Designing a minibinder against a probable inosine/xanthosine triphosphatase

Target, a probable bacterial inosine/xanthosine triphosphatase: MITIVVGSTNPVKIKAVRRAFEQYFKTVKVSGKETESDVSCQPKSSAESFTGALNRAKSALLLQNADFGVGIEGGIEQHKFGVFTCGWVVIVDRKDTVGVGTSARMLVPEKIWLEIKKKKTELGAVLERITGEKNIKRKGGMFGLFTKNKVTREDAYFQGVVFALAKFINTQYYQDDLKLIGQTSQV

Starting binder: SEEEVREQVKRLLKWLAELIRSIAKAAKNKSFNPEELKQFKRTLKQIKSIIKRIMKEHPKSKNGKELKKIMKMAKRAERELEELEKKLQ

Folding the sequences together gives this model.
Amino acid sequence: MITIVVGSTNPVKIKAVRRAFEQYFKTVKVSGKETESDVSCQPKSSAESFTGALNRAKSALLLQNADFGVGIEGGIEQHKFGVFTCGWVVIVDRKDTVGVGTSARMLVPEKIWLEIKKKKTELGAVLERITGEKNIKRKGGMFGLFTKNKVTREDAYFQGVVFALAKFINTQYYQDDLKLIGQTSQV
Amino acid sequence: SEEEVREQVKRLLKWLAELIRSIAKAAKNKSFNPEELKQFKRTLKQIKSIIKRIMKEHPKSKNGKELKKIMKMAKRAERELEELEKKLQ
Repeated sequence: MITIVVGSTNPVKIKAVRRAFEQYFKTVKVSGKETESDVSCQPKSSAESFTGALNRAKSALLLQNADFGVGIEGGIEQHKFGVFTCGWVVIVDRKDTVGVGTSARMLVPEKIWLEIKKKKTELGAVLERITGEKNIKRKGGMFGLFTKNKVTREDAYFQGVVFALAKFINTQYYQDDLKLIGQTSQV
Repeated sequence: SEEEVREQVKRLLKWLAELIRSIAKAAKNKSFNPEELKQFKRTLKQIKSIIKRIMKEHPKSKNGKELKKIMKMAKRAERELEELEKKLQ
């Protein structure tokens, strides 16, 4: 039996992690452990999103004995051609091996981005205000809302977890990976 | 259990040491930017929060002295980051 602790109690994240690990392991036990949320309420860069996810994964595994710790951080990424929302996933095992994956990116409407930036508020809160939908963060998120549930937040996180697992199921191909990810050097 | 706390202390020390080395490397190479500084500070806050949580959950642990030592190391690293931040103004 493989045990996994997620660095969050959000049911969408827990479901995504369970579904992803079940693709590769017959028997899994997934639990959530709330971790410190001192990363900004809305990560605005890949580095911020990655650090949040890494810290959640390490914190969860530190606080609860398990085979794997998983951190999931939703954030935005700024480019010249637009602002995108993306889920970042980090998996850490007890040997301090670090796997990393992301969801696909979806373009964020400029109006929504400007409000996030101007009011320093998170994407979920803006979406709830504009659309009238409640608890978007614990449901389909922007992915589900703006795709009419063709790709939900759970689907996006599932993809990210599967990608982060790639290192653990293909260890022979990742043996010489840089171990600087946890050291926050010039990545 | 005491063995669990001992393992937590070992992993905390390793995490903090890795972070301190990363801060030192970035400072030496003058590769600091505001975003990287922000991430170092957040990771230090997370480590401090975890130490406090372990101490609260295991107040009678024999590892209490070691946890306090790690907390002092984290606070020192935080002070160093604040000094570096002033130089980047």

Every structure and binding outcome here is a computed prediction, not a measurement.

1. Q: Binder S31, in a loop, has no stable target contact, while I54 in helix 2 grazes target L63. Is the S31A, I54F candidate predicted to bind better than the start? A: No, predicted worse. A31 makes no lasting contact, and F54 rests against target L62. The ring may be too bulky here, but either change could be responsible. The start remains the running best.

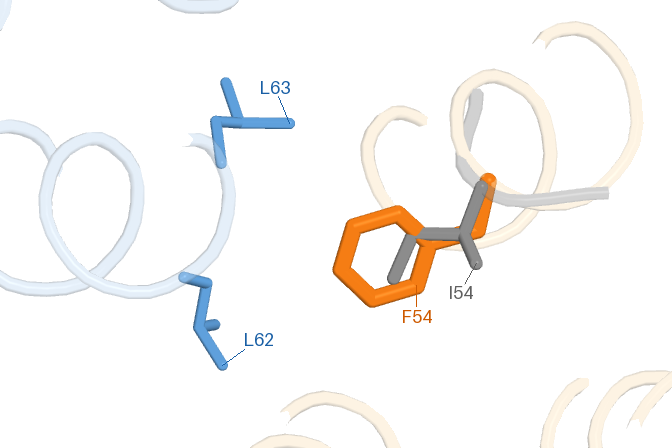
I54F near target L62 and L63, with the old side chain gray, the new one orange and target residues blue. Only one of the repeated predictions is pictured each time, with dashes for its possible hydrogen bonds; the text goes by what most predictions agree on, which may be fewer bonds.

2. Q: Binder Q8 in helix 1 lies against target L62 and hydrogen-bonds to its backbone, while Q39 in helix 2 touches target E48 and T51. Do Q8I and Q39N make a stronger binder than the running best? A: No, predicted far weaker. I8 still touches L62, but its side chain cannot hydrogen-bond. N39 bonds to T51 and no longer reaches E48. The lost backbone bond is a plausible cost, and the pair is dropped.

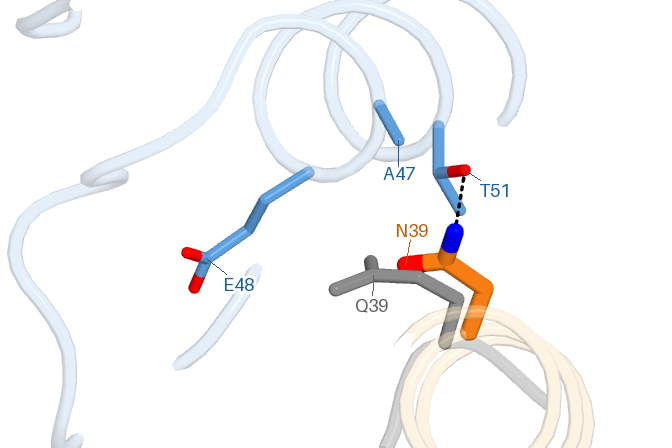
Q39N beside target A47, E48 and T51.

3. Q: In helix 2, binder T43 touches and hydrogen-bonds to target N55, and I50 rests on target S59. Gain, loss or no change from T43E and I50Q? A: A large predicted loss, so neither is kept. The candidate cannot be placed reliably on the target, leaving its contacts unknown. A longer, charged side chain may fit poorly at 43, or position 50 may need to stay nonpolar.

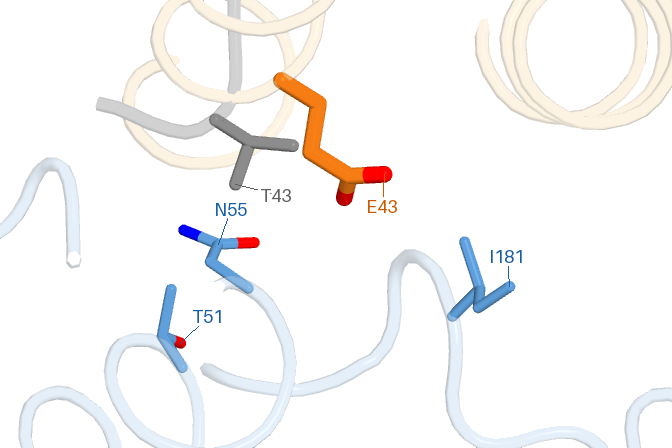
T43E with target T51 and N55.

4. Q: Binder E7 in helix 1 brushes target R94, while E35 in helix 2 hydrogen-bonds to target S45 near the like charge of target E48. What happens to binding with E7A and E35P? A: Predicted binding decreases, and the start stays. Neither new residue holds a contact, although binder I50 now meets target L63. Losing the S45 bond may outweigh any relief from charge repulsion, and proline may also disturb the helix.

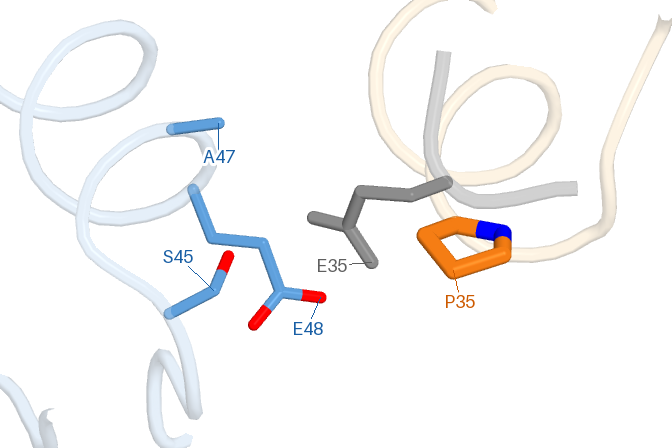
E35P near target S45, A47 and E48.

5. Q: In helix 1, binder E7 only skims target R94, and K25 has no regular partner on the target. Is the E7P, K25F candidate predicted to be the better binder? A: No, predicted far worse, and it is set aside. Neither new residue engages the target, so contacts do not explain the drop. Proline lacks the backbone hydrogen that helices rely on, and P7 may distort helix 1.

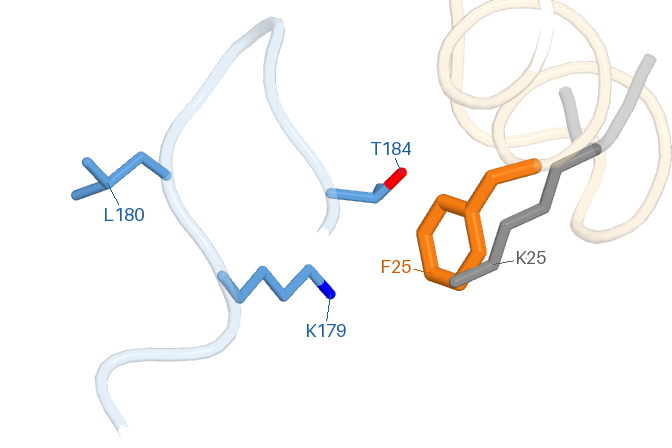
K25F with target K179, L180 and T184.

6. Q: Binder K25 lacks a steady contact, while Q46 in helix 2 touches target E36 and hydrogen-bonds to target S59. Do K25R and Q46N give a stronger binder than the running best? A: No, predicted weaker, so both are discarded. R25 stays unengaged. N46 keeps the S59 bond and trades E36 for a backbone hydrogen bond with target D38. Elsewhere, packing grows around target L61, L62 and D96 and thins at E48 and N55. These mixed shifts offer no clear cause.

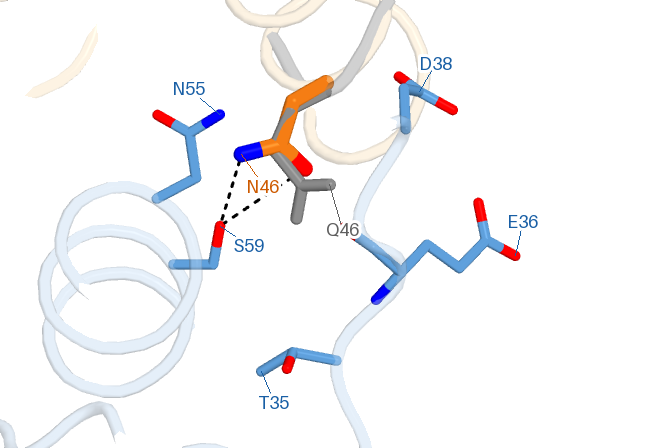
Q46N among target E36, D38, N55 and S59.

7. Q: Binder R42 in helix 2 makes only glancing contact with target V39, S40, E48 and N55. Gain, loss or no change from R42A? A: A predicted gain, and this candidate becomes the running best. A42 just brushes N55, and binder Q39 loses its packing on E48, so added contacts are not the reason. Alanine favors helices, and it probably helps to remove a long, flexible side chain that has no firm partner.

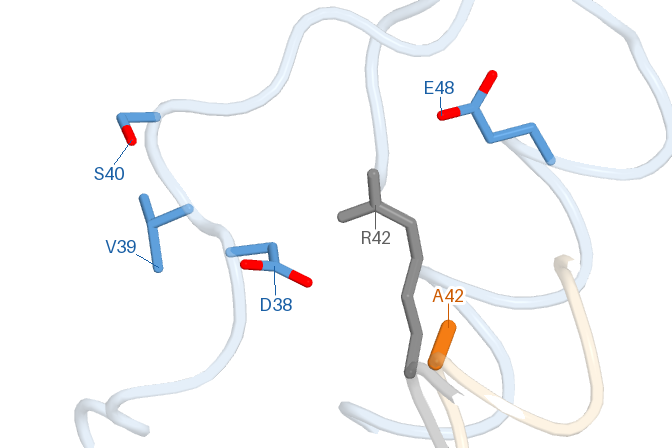
R42A beside target D38, V39, S40 and E48.

8. Q: Binder L12 in helix 1 rests on target L62. Binder E35 hydrogen-bonds to target S45 and touches A47, while binder Q46 touches and bonds to target S59. Suppose L12G, E35L and Q46R go in: what happens to binding? A: Predicted binding falls sharply, and none is kept. The binder shifts, G12 hardly reaches L62, and L35 has no stable contact. R46 meets target E36 and forms a salt bridge with target D38. Glycine may both strip nonpolar packing and loosen the helix, though its share of the loss is unknown.

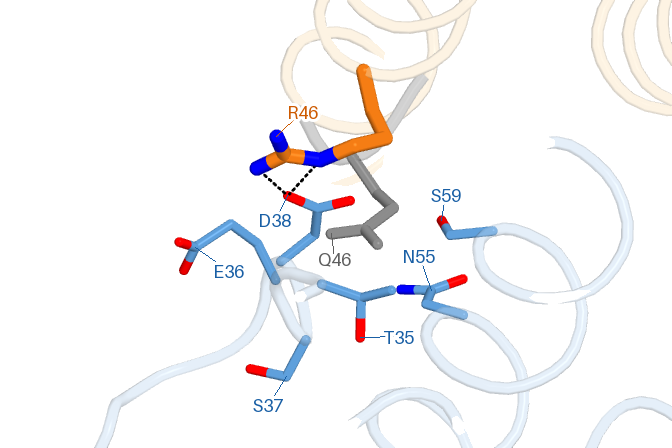
Q46R among target E36, D38, N55 and S59.

9. Q: Binder I50 now lies against target S59 and L63. Is the I50V candidate predicted to be the better binder? A: No, predicted comparable, so I50 stays. V50 keeps both contacts and adds target L62. Binder R11 picks up contacts with target R94 and D96, while binder E35 leaves target A47. Either branched, nonpolar side chain appears to suit this leucine-rich surface.

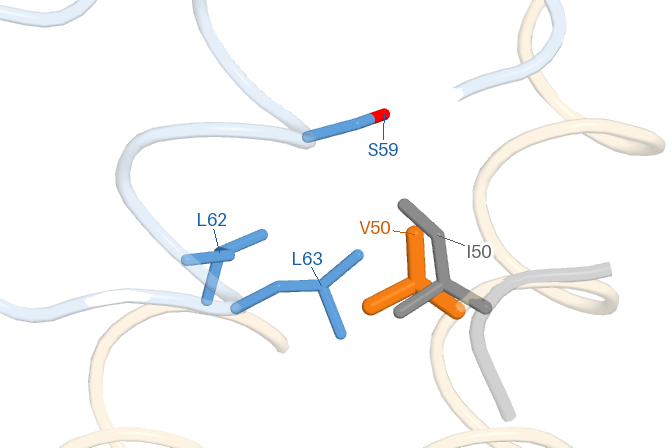
I50V against target S59, L62 and L63.

10. Q: Binder Q39 touches and hydrogen-bonds to target T51, and Q46 does the same with target S59. Do Q39L and Q46S make a stronger binder than the running best? A: Yes, predicted stronger, and both carry forward. L39 spreads across target A47, E48 and T51. S46 touches target N55 and makes side-chain and backbone hydrogen bonds with target D38. Binder A42 also settles against target V39. Leucine can cover the nonpolar parts of its neighbors, and little serine may let the helix sit closer, but their effects cannot be separated.

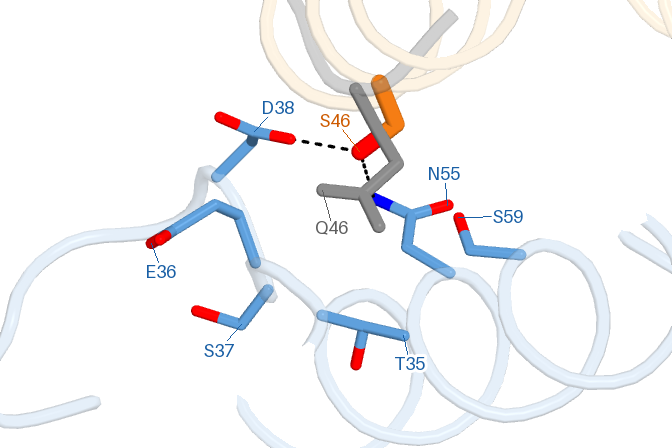
Q46S with target E36, D38, N55 and S59.

11. Q: Binder E7 grazes target R94, S49 in helix 2 now has no steady contact, and I50 touches target S59, L62 and L63. Gain, loss or no change from E7F, S49R and I50V? A: A predicted gain, and all three join the running best. F7 finds no lasting partner, and V50 keeps isoleucine's contacts. R49 lies along target E36 and forms a salt bridge with target D38. A positive charge by this acidic loop is a plausible benefit, though it is not tested alone.

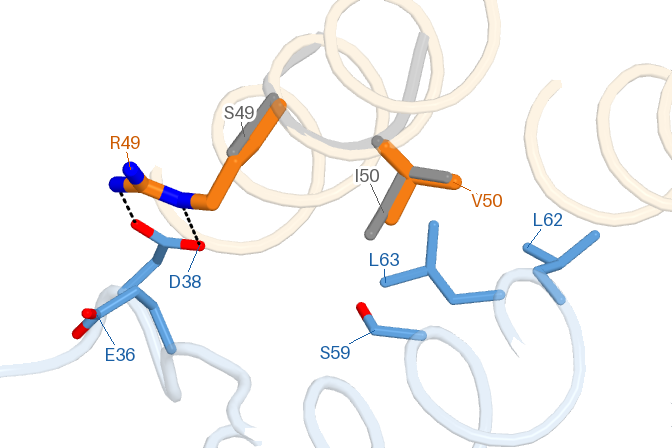
I50V and S49R with target E36, D38, S59, L62 and L63.

12. Q: Binder R11 in helix 1 touches target L61 and L62, bonds to the L61 backbone and sits near positively charged target R94. In helix 2, K38 pairs with target E48, and R49 engages target E36 and D38. What happens to binding with R11S, K38R and R49M? A: Predicted binding holds about level, and the running best stands. S11 scarcely reaches L62, R38 preserves the salt bridge, and M49 lets go. New contacts from binder E4 to target N65 and R94, and from binder Q8 to L62, may offset the losses.

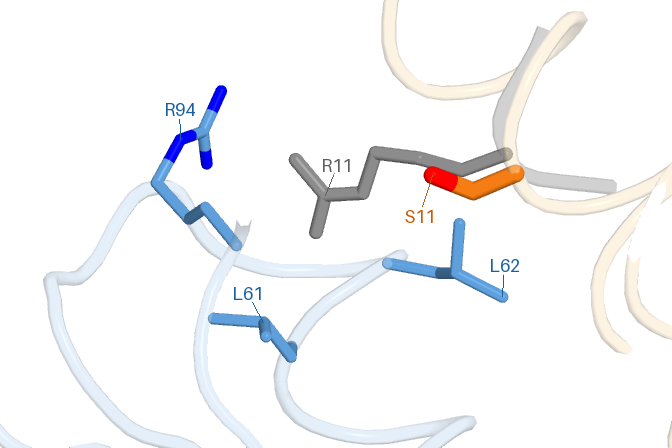
R11S near target L61, L62 and R94.

13. Q: Binder K25 brushes target S185, and T43 hydrogen-bonds to target N55. Is the K25A, T43S candidate predicted to be the better binder? A: No, predicted comparable, and it is not adopted. A25 has no stable contact, while S43 retains the N55 bond. The hydroxyl shared by serine and threonine seems to matter more than threonine's extra methyl group.

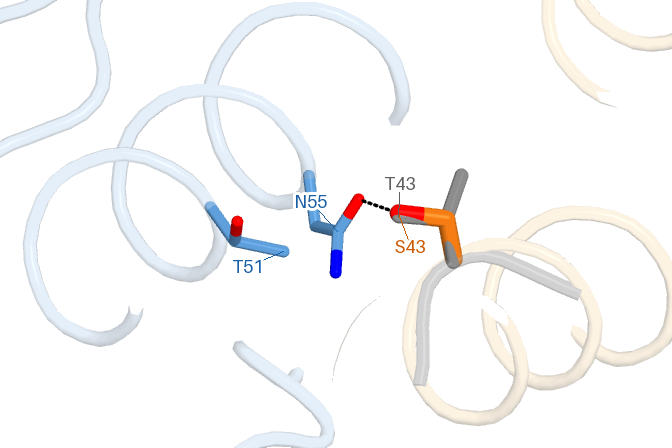
T43S beside target T51 and N55.

14. Q: Binder R11 still contacts target L61 and L62 near the like charge of target R94, while L81 in helix 3 has no target partner. Do R11F and L81V give a stronger binder than the running best? A: Yes, predicted stronger, and both are kept. F11 nestles among target K58, L61, L62, V92 and D96, and V81 stays unengaged. Binder E4 gains target N65 and R94, and binder Q8 packs against L62. The ring probably fills a partly nonpolar patch while removing charge repulsion, though an indirect effect of V81 remains possible.

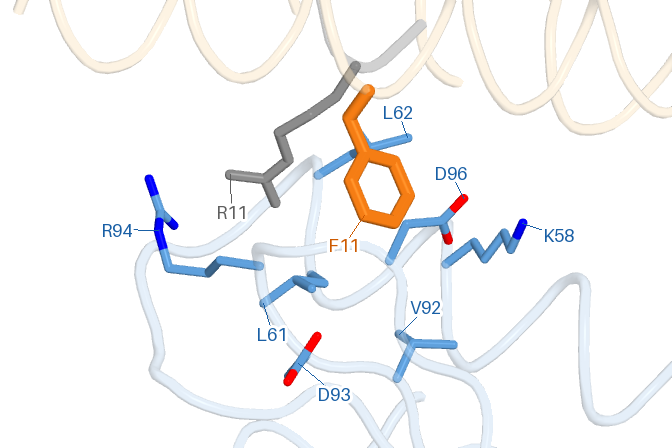
R11F among target K58, L61, L62, V92, R94 and D96.

15. Q: Binder E4 in helix 1 touches target N65 and forms a salt bridge with target R94. Binder R53 in helix 2 touches target L63 and bonds to the backbone of target E34, close to positive K33 on the target. Gain, loss or no change from E4I and R53V? A: Essentially no predicted change, so neither is taken up. I4 disengages, V53 keeps only L63, and binder K14 loses its salt bridge to target D96. Relief from repulsion near K33 may balance these losses, or the polar links may be worth little.

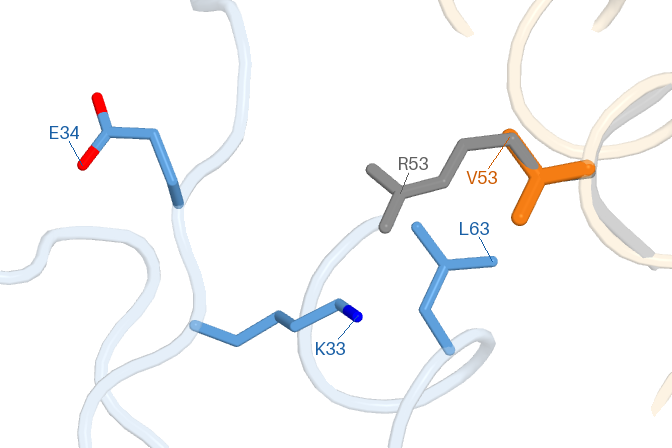
R53V near target K33, E34 and L63.

16. Q: Along binder helix 1, F7 now rests on target R94 and L12 on target L62, while K14 touches target D96 and forms a salt bridge with it. If F7W, L12K and K14A are introduced, what happens to binding? A: Predicted binding drops steeply, and the running best stays. The binder moves. W7 still meets R94, K12 touches L62 and bonds to its backbone, A14 loses D96, and binder Q8 loses its hold on L62. Placing a charge against leucine while removing a salt bridge may be what unsettles the interface.

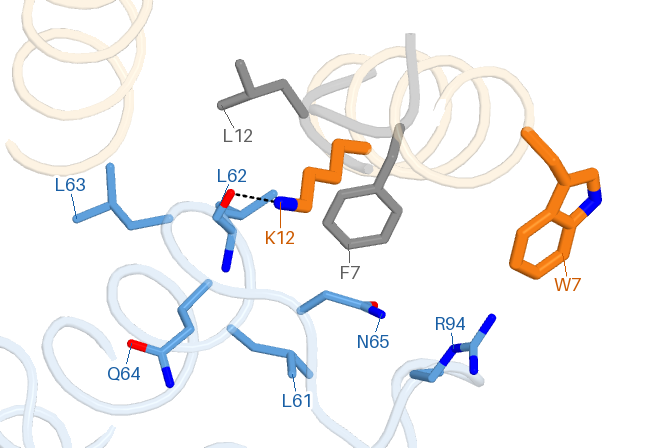
L12K and F7W near target L62, N65 and R94, with the old binder laid onto the new pose.

The overall best design comes from candidate 14 and carries E7F, R11F, Q39L, R42A, Q46S, S49R, I50V and L81V. It is predicted to bind far better than the start, with a confidently modelled interface.

Final binder: SEEEVRFQVKFLLKWLAELIRSIAKAAKNKSFNPEELKLFKATLKSIKRVIKRIMKEHPKSKNGKELKKIMKMAKRAEREVEELEKKLQ

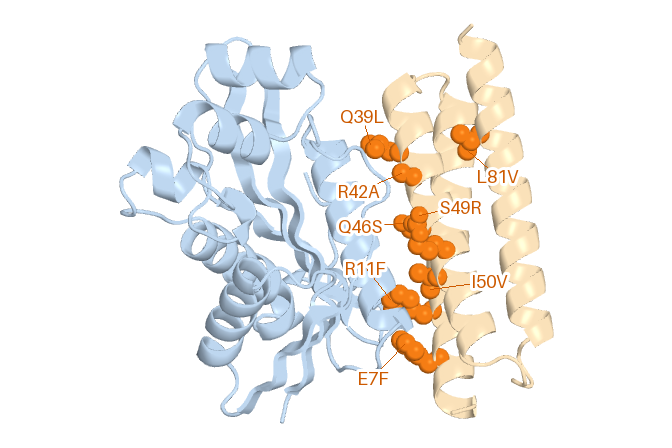
The final complex, with the target pale blue, the binder pale orange and side chains that differ from the start as orange spheres.

The predictions favor nonpolar cover for target L61, L62 and L63: phenylalanine at binder position 11, leucine at 12, and valine or isoleucine at 50, alongside W15, which is never varied. Polar links border this patch, from binder Q8 to the target L62 backbone, binder K14 to target D96 and binder E18 to target K58.

Along binder helix 2, they favor glutamate at 35 for target S45, leucine at 39 over target A47 and T51, a small alanine at 42, a short hydroxyl side chain at 43 for target N55, and serine at 46 for target D38. Arginine at 49 complements the acidic loop but appears replaceable.

The predictions argue against proline or glycine in the contacting helices, charge at binder positions 12 or 43, a polar residue at 50, and giving up the hydrogen bonds at 8 and 35. Most of these preferences are inferred from combined changes, and only R42A shows a predicted gain on its own.